Designing a minibinder against a Streptomyces HNH nuclease

The target is an HNH nuclease domain-containing protein from an unclassified Streptomyces, and the sequence may be just one domain of it.

Target sequence: MTTCSVPDCGKKHHAHGYCGGHAKNWRRHGVAVLPKPTLIERVMAKVDKSGPVSPERPELGPCWIWTGYRMPFGHGQVKRGSGLGGALVHRVVYEHAVGEVPAGLELDHLCRVPACCNPKHLEPVTHAENVRRGIAVQRRRETAAAKTHCPSGHPYSGANLRITPLGTRRCKACQREWGQRKTAANRAVTK

Starting binder: MDFDESMLKGSSKEELRIVKDALQYFARLGDYNTADEVFLIAQNKPGDSFREAIREYIKELEQ

Here is the predicted structure of the unmutated complex.
Amino acid sequence: MTTCSVPDCGKKHHAHGYCGGHAKNWRRHGVAVLPKPTLIERVMAKVDKSGPVSPERPELGPCWIWTGYRMPFGHGQVKRGSGLGGALVHRVVYEHAVGEVPAGLELDHLCRVPACCNPKHLEPVTHAENVRRGIAVQRRRETAAAKTHCPSGHPYSGANLRITPLGTRRCKACQREWGQRKTAANRAVTK
Amino acid sequence: MDFDESMLKGSSKEELRIVKDALQYFARLGDYNTADEVFLIAQNKPGDSFREAIREYIKELEQ
Repeated sequence: MTTCSVPDCGKKHHAHGYCGGHAKNWRRHGVAVLPKPTLIERVMAKVDKSGPVSPERPELGPCWIWTGYRMPFGHGQVKRGSGLGGALVHRVVYEHAVGEVPAGLELDHLCRVPACCNPKHLEPVTHAENVRRGIAVQRRRETAAAKTHCPSGHPYSGANLRITPLGTRRCKACQREWGQRKTAANRAVTK
Repeated sequence: MDFDESMLKGSSKEELRIVKDALQYFARLGDYNTADEVFLIAQNKPGDSFREAIREYIKELEQ
């Protein structure tokens, strides 16, 4: 025997019936050839199952946060390999755990966290329903924020809050920022 | 919409413009699922098949 025992390797024998590379695997791991991970195994290796719990839906449990590449609006992407291109992580996990998403439906994130791939947080819905749900969530968040924050996101509290004699809330940070922009523009013109 | 253009290897300047316009359009509607789906399609089907794949996806949404 002058060659590695691994089928189709063909490399020169080094130790224990294997070439140098396969012998190293054998010593370290107990097998000459390490198995390649499946797509789902590669995905789950980059999933943090201890993510946040939705304050609006605590019964759903923690998010499973994808820690790999995220697309422009936050959804996870994983390469499928072999020239097959990329796939949506939450779809890969959902179809593995639950089953194929029916034709004409898309997955809605009940937790509203795009990087989440927890199958319990995903529901197949029509596109129209998904859009309608997103608008409703946005409206609820804007209404809640308007109770505590100005349109620019500054808090109506503490030193930042001023109440006019008519009872109207004013944001001191917005007033300062407007004044600072006006001052900076005046300086640029006079130089 | 701005993104790292290197993520769309093999795309022409015209294809990049179409993707940027589509992402901006769907983001203004709050339709972030469609925006990222369009981005995924562009990554998976660069070149001439890209436009047809995007048109087909948009048609399916309108049903």

The site includes a loop carrying Tyr69, Met71, Pro72, Phe73 and His75, strands carrying Gln77, Leu88 and Glu106, and a helical surface running from His127 past Gln138. The three-helix binder has 63 residues, so every higher number belongs to the target. All structures and effects here come from computation, not experiment. Each design mutates the baseline, the best binder so far.

Problem: Met7 rests against target Tyr69, and Leu61 against His127. What do Met7→Phe and Leu61→Ile do?

Solution: The design ranks about level, so the baseline stays. Both replacements keep the same partners, apparently trading one adequate hydrophobic group for another.

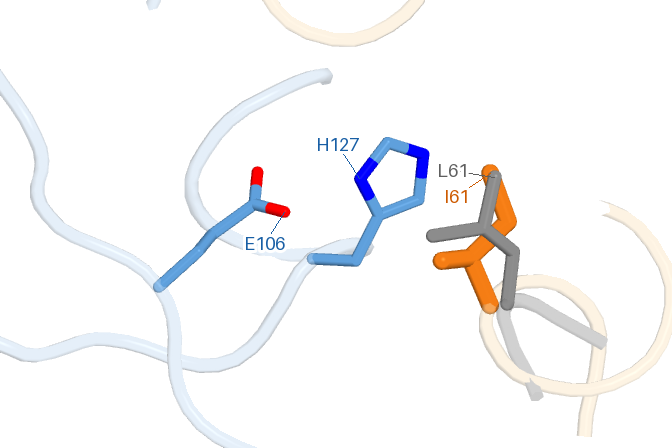
Leu61→Ile beside Glu106 and His127, with the old side chain gray, the new one orange and target residues blue. These views use one predicted model apiece and draw its polar contacts as dashes; only those that persist from model to model count as bonds in the text.

Problem: Leu23, in helix 1, touches target Pro72 and Phe73, while Phe39, in helix 2, touches Met71 and Pro72. How do Leu23→Met and Phe39→Trp fare?

Solution: Predicted binding is essentially unchanged, and neither is kept. Both preserve the packing, and Trp39 adds a hydrogen bond to Tyr69 without evident benefit.

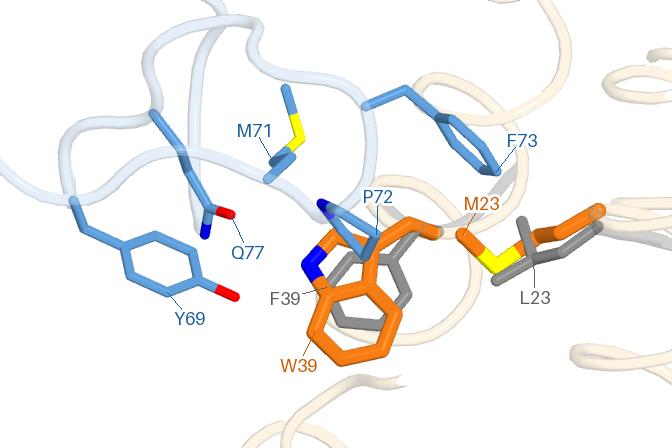
Phe39→Trp and Leu23→Met with target Tyr69, Met71, Pro72 and Phe73.

Problem: At the same positions, what about Leu23→Met with Phe39→Leu?

Solution: This is expected to be a stronger binder and becomes the baseline. Both residues keep their partners, while Met7 shifts from Tyr69 to Pro72. Alongside Met23, leucine thus outranks tryptophan at 39, perhaps fitting the loop more comfortably.

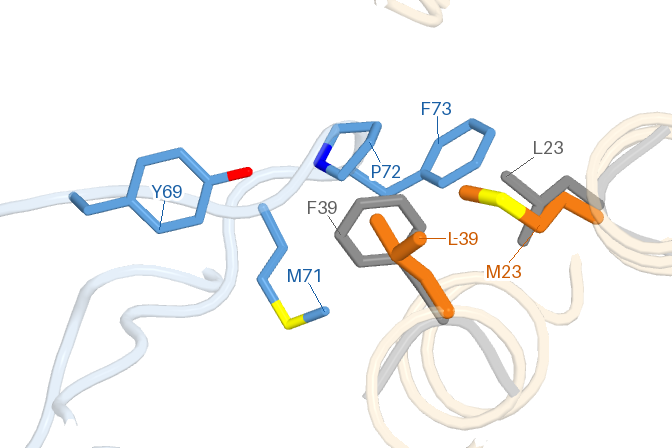
Phe39→Leu and Leu23→Met with target Met71, Pro72 and Phe73.

Problem: Ala27 and Tyr32 both lie against target Phe73, and Thr34 grazes His127. What follows from Ala27→Tyr, Tyr32→His and Thr34→Met?

Solution: The design ranks far lower, with no reliable binding arrangement. Tyrosine may crowd a space suited to alanine, but any of the mutations could be responsible.

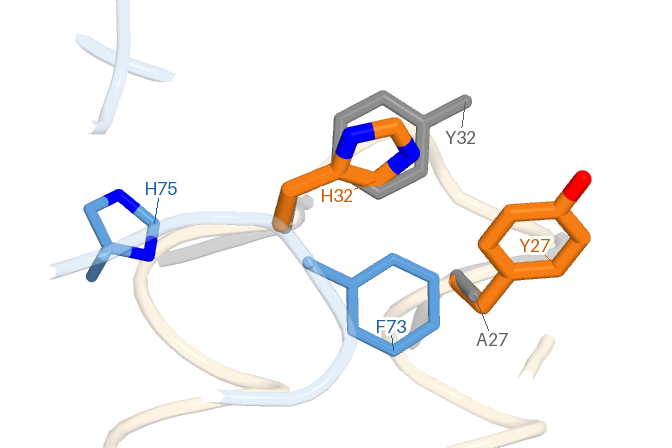
Tyr32→His and Ala27→Tyr, overlaid on the baseline pose, near target Phe73 and His75.

Problem: Met7 now touches target Pro72. Asp31, in a loop, hydrogen-bonds to His127 and touches Val131, and Leu61 also meets His127. What do Met7→Phe, Asp31→Ala and Leu61→Ile bring?

Solution: Together they are expected to help, and all are carried forward. Phe7 spans Tyr69 and Pro72, and Ile61 reaches Glu106 as well as His127. Ala31 makes little contact, but binder Phe26 and Leu29 now meet His127 and Val131. Removing the charge may let this surface settle, though Ala31 is never tested alone.

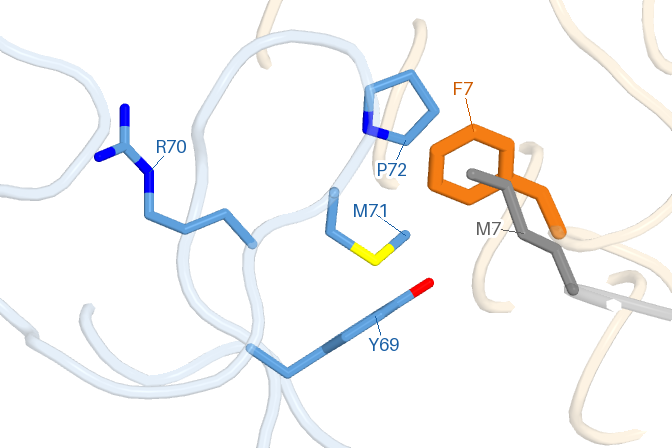
Met7→Phe near target Tyr69 and Pro72.

Problem: Arg28 brushes target Gln138. Asn33 hydrogen-bonds to Asn130 and the Leu107 backbone, while Thr34 bonds to Glu106 and Asn130 and touches His127. What happens with Arg28→Ala, Asn33→Glu and Thr34→Ala?

Solution: A weaker binder is expected. The hydrogen bonds from 33 and 34 vanish, and Glu33 lies against His75, close to the like charge of Glu106. Lost bonds and repulsion plausibly both contribute.

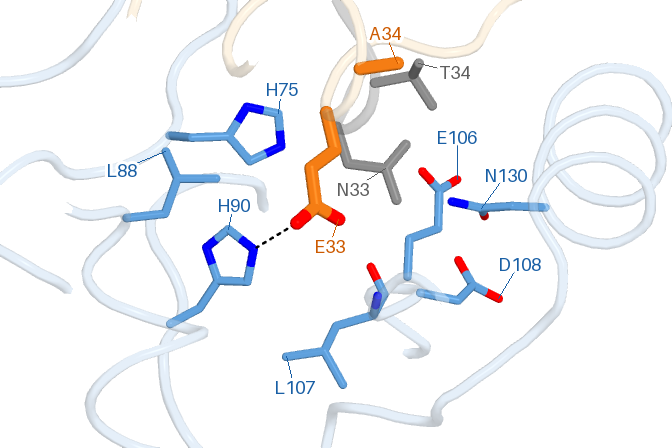
Asn33→Glu and Thr34→Ala with target His75, Glu106, Leu107 and Asn130.

Problem: Phe3 has no steady partner, Gly30 skims target Gly134 and Gln138, and Asn33 bonds to Leu107 and Asn130. How do Phe3→Leu, Gly30→Asn and Asn33→Leu fare?

Solution: They are expected to hurt badly, and the complex cannot be modelled with confidence. Leucine cannot supply Asn33's side-chain hydrogen bonds, and the loop at 30 may need glycine's flexibility.

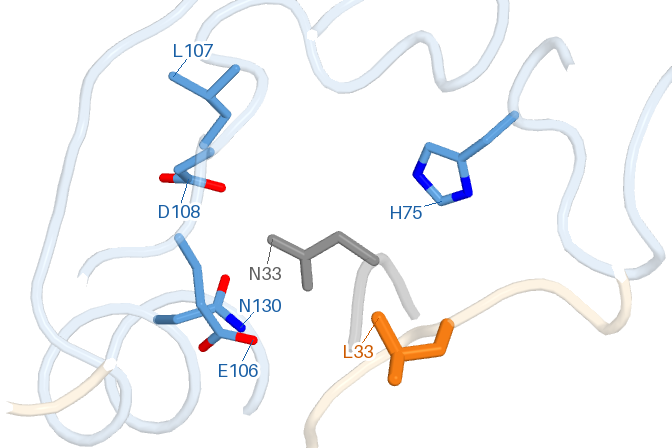
Asn33→Leu, overlaid on the baseline pose, near target Leu107 and Asn130.

Problem: Ala27 touches target Phe73, and Arg28 brushes Gln138. Asp36 nestles against Met71, Phe73 and His75, hydrogen-bonding to His75 and the Phe73 backbone. What about Ala27→Leu, Arg28→His and Asp36→Asn?

Solution: The ranking falls sharply, and no dependable pose emerges. Asparagine would replace an oxygen that accepts hydrogen bonds with a donor group, and Leu27 may be too bulky. The effects cannot be separated.

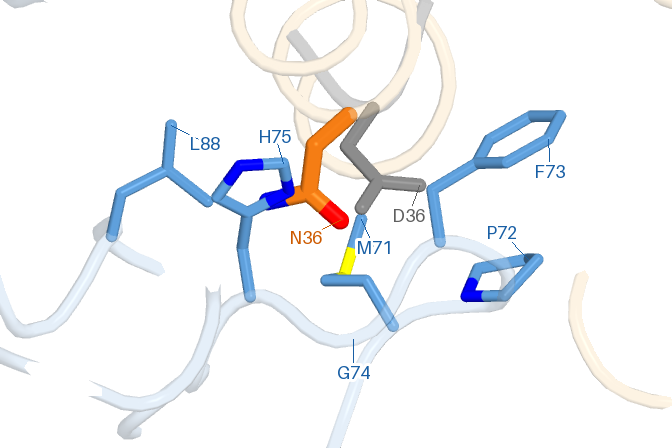
Asp36→Asn, overlaid on the baseline pose, beside target Met71, Phe73 and His75.

Problem: Phe7, Met23 and Leu39 all touch target Pro72, as well as Tyr69, Phe73 and Met71 respectively. What do Phe7→His, Met23→Tyr and Leu39→Ala do?

Solution: This design is expected to be a much weaker binder. His7 hydrogen-bonds to Tyr69 and Tyr23 keeps Phe73, but Ala39 hardly reaches Met71, and all three lose Pro72. Uncovering that nonpolar ring is probably costly.

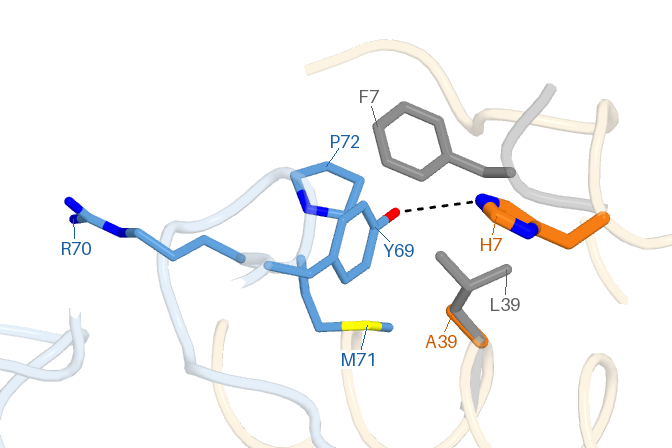
Phe7→His and Leu39→Ala with target Tyr69, Met71 and Pro72.

Problem: Phe7 covers target Tyr69 and Pro72, Ala31 sits lightly by His127, Asn130 and Val131, and Tyr57 hydrogen-bonds to Glu106. What comes of Phe7→Leu, Ala31→Tyr and Tyr57→Phe?

Solution: The design ranks much lower. Leu7 scarcely reaches its partners, and Phe57 lacks the hydroxyl for Glu106. Tyr31 meets Val131, but the binder shifts and Phe26 and Leu29 lose their contacts, possibly displaced by the new ring.

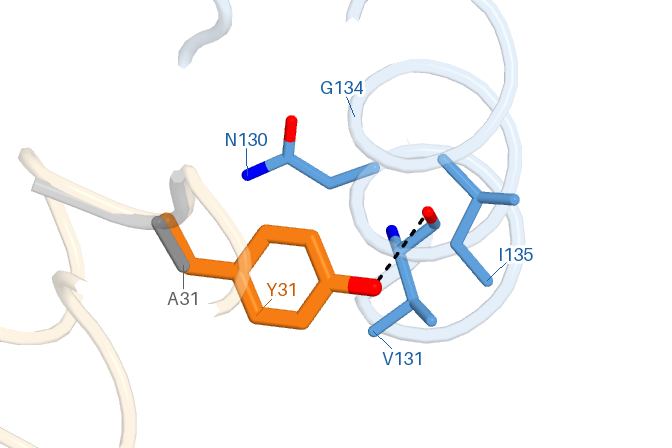
Ala31→Tyr near target Asn130 and Val131, with the baseline binder overlaid on the new pose.

Problem: Asn33 bonds to target Leu107 and Asn130, whereas Ser49, in helix 3, has no steady partner. What about Asn33→Glu with Ser49→Gly?

Solution: The pair is expected to hurt. Glu33 gains a hydrogen bond to His90 but loses asparagine's bonds and again approaches Glu106. Both Glu33 designs rank lower, suggesting that an acid is unwelcome here, although glycine could also loosen the helix.

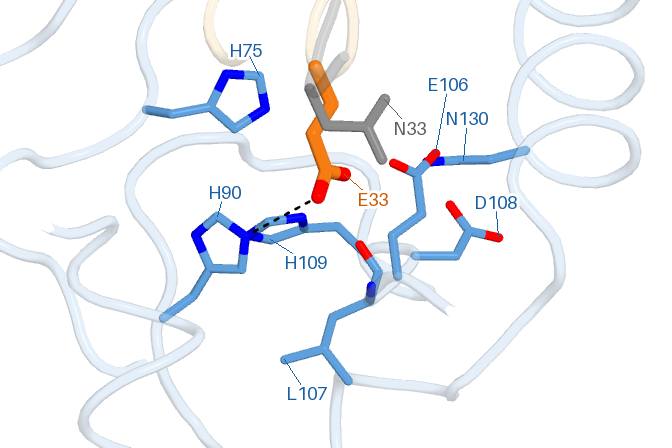
Asn33→Glu among target His90, Glu106, Leu107 and Asn130.

Problem: Phe26 touches target His127, Leu40 lies across Gln77, Gly86, Ala87 and Leu88, and Gln43 hydrogen-bonds to Gln77. How do Phe26→Leu, Leu40→Glu and Gln43→Ile fare?

Solution: Much weaker binding is expected. Leu26 loses His127, and Ile43 cannot bond to Gln77. Glu40 bonds to Gln77 and the Ala87 backbone, but that may not repay placing a charge on a largely nonpolar patch.

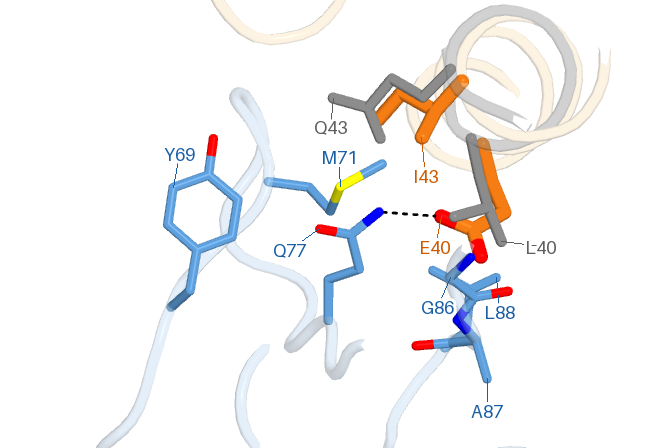
Leu40→Glu and Gln43→Ile with target Gln77, Gly86, Ala87 and Leu88.

Problem: Phe3 and Ala22 have no steady target contact, and Glu37 just brushes Leu88. What do Phe3→Leu, Ala22→Lys and Glu37→Gln do?

Solution: The design ranks higher and becomes the baseline. Leu3 joins the packing around Pro72, while Lys22 and Gln37 gain no partners. The added packing may help, as may removing an acid from Glu106's neighborhood, but no mutation can take sole credit.

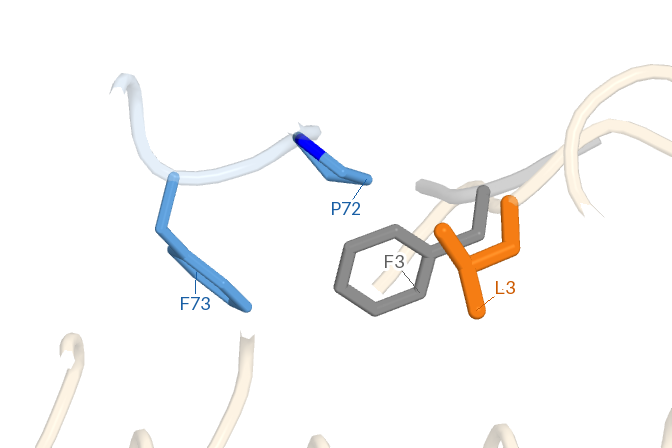
Phe3→Leu near target Pro72 and Phe73.

Problem: Phe26 and Thr34 touch target His127, Thr34 also bonds to Glu106 and Asn130, and Ser49 has no steady partner. What follows from Phe26→Lys, Thr34→Ala and Ser49→Gly?

Solution: These are expected to hurt greatly. Lys26 hydrogen-bonds to His127, but Ala34 loses threonine's bonds, and Tyr57 lets go of Glu106. Disruption of this polar network is a likely contributor.

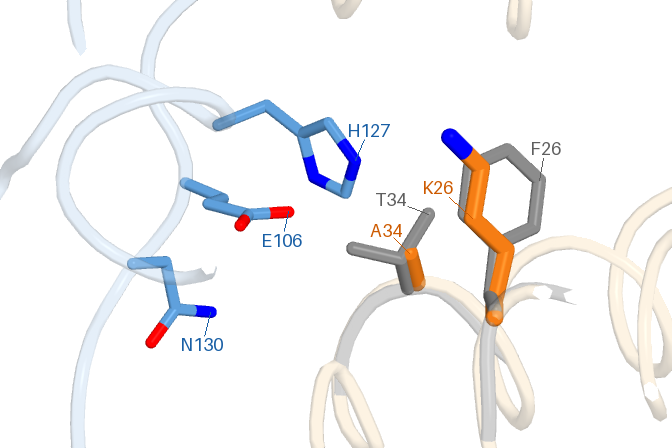
Thr34→Ala and Phe26→Lys with target Glu106, His127 and Asn130.

Problem: Ala27 touches target Phe73 and bonds through its backbone to Gln138. Gly30 skims Gly134 and Gln138, and Ile61 meets Glu106 and His127. What about Ala27→Pro, Gly30→Ala and Ile61→Met?

Solution: The design ranks far lower, and its placement is uncertain. Proline may distort helix 1, and alanine may strain the following loop, but there are no trustworthy contacts to check.

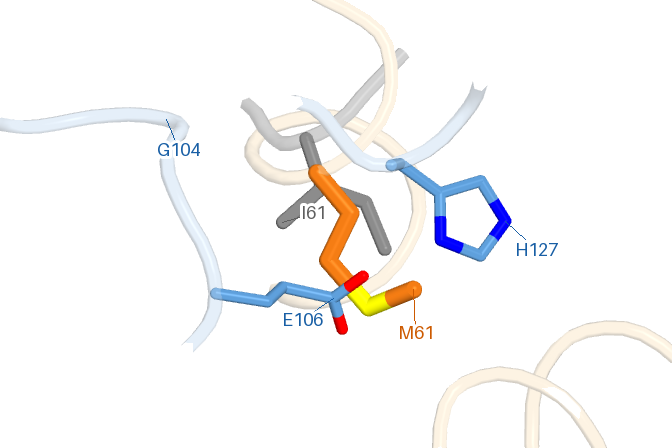
Ile61→Met, overlaid on the baseline pose, near target Glu106 and His127.

Problem: Met23 covers target Pro72 and Phe73, Tyr32 touches Phe73 and bonds to Gln138, and Tyr57 bonds to Glu106. How do Met23→Asp, Tyr32→Ile and Tyr57→Met fare?

Solution: A far weaker binder is expected, with no credible pose. Plausibly, a charge suits those nonpolar rings poorly, and both tyrosine hydroxyls are missed.

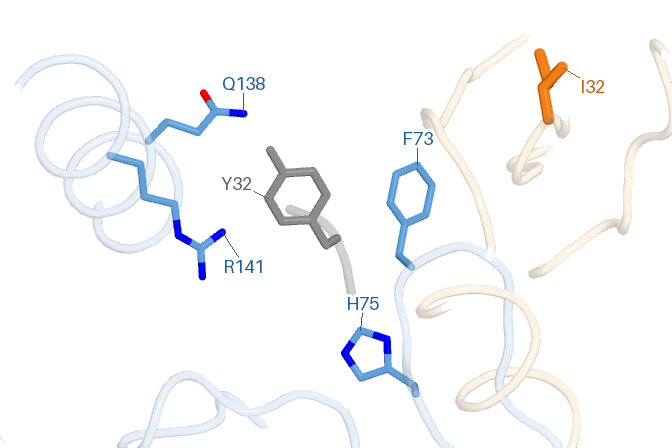
Tyr32→Ile, overlaid on the baseline pose, near target Phe73 and Gln138.

The best design is therefore the thirteenth, which ranks far above the start and has a confidently predicted interface. It carries Phe3→Leu, Met7→Phe, Ala22→Lys, Leu23→Met, Asp31→Ala, Glu37→Gln, Phe39→Leu and Leu61→Ile.

Final binder: MDLDESFLKGSSKEELRIVKDKMQYFARLGAYNTADQVLLIAQNKPGDSFREAIREYIKEIEQ

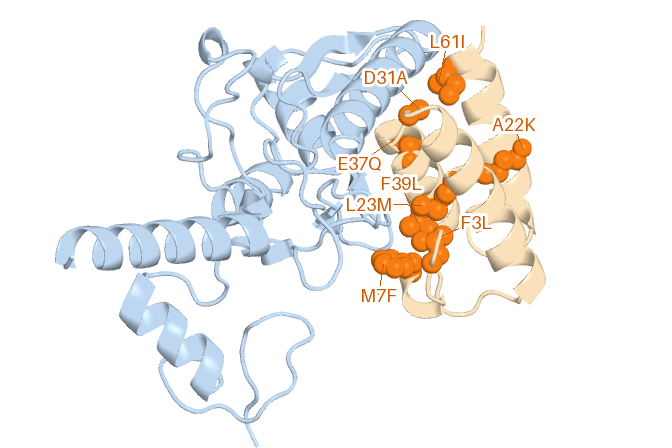
The final complex, with the target pale blue, the binder pale orange and the changed side chains as orange spheres.

What does this target want? The predictions favor hydrophobic cover for its Tyr69 to Phe73 loop, from binder Leu3, Phe7, Met23, Tyr32 and Leu39, with a small alanine at 27. They also favor nonpolar side chains at 40, against Ala87 and Leu88, and at 26 and 61, against His127.

The favored polar partners are Asp36 for His75 and the loop backbone, neutral Asn33 for Leu107 and Asn130, the hydroxyls of Thr34 and Tyr57 for Glu106, and Gln43 for Gln77. Since the mutations came in groups, each individual preference is an inference. Overall, the predictions argue against bulk at 27, 30 and 31, acids at 23, 33 and 40, and giving up established contacts merely to gain a new hydrogen bond.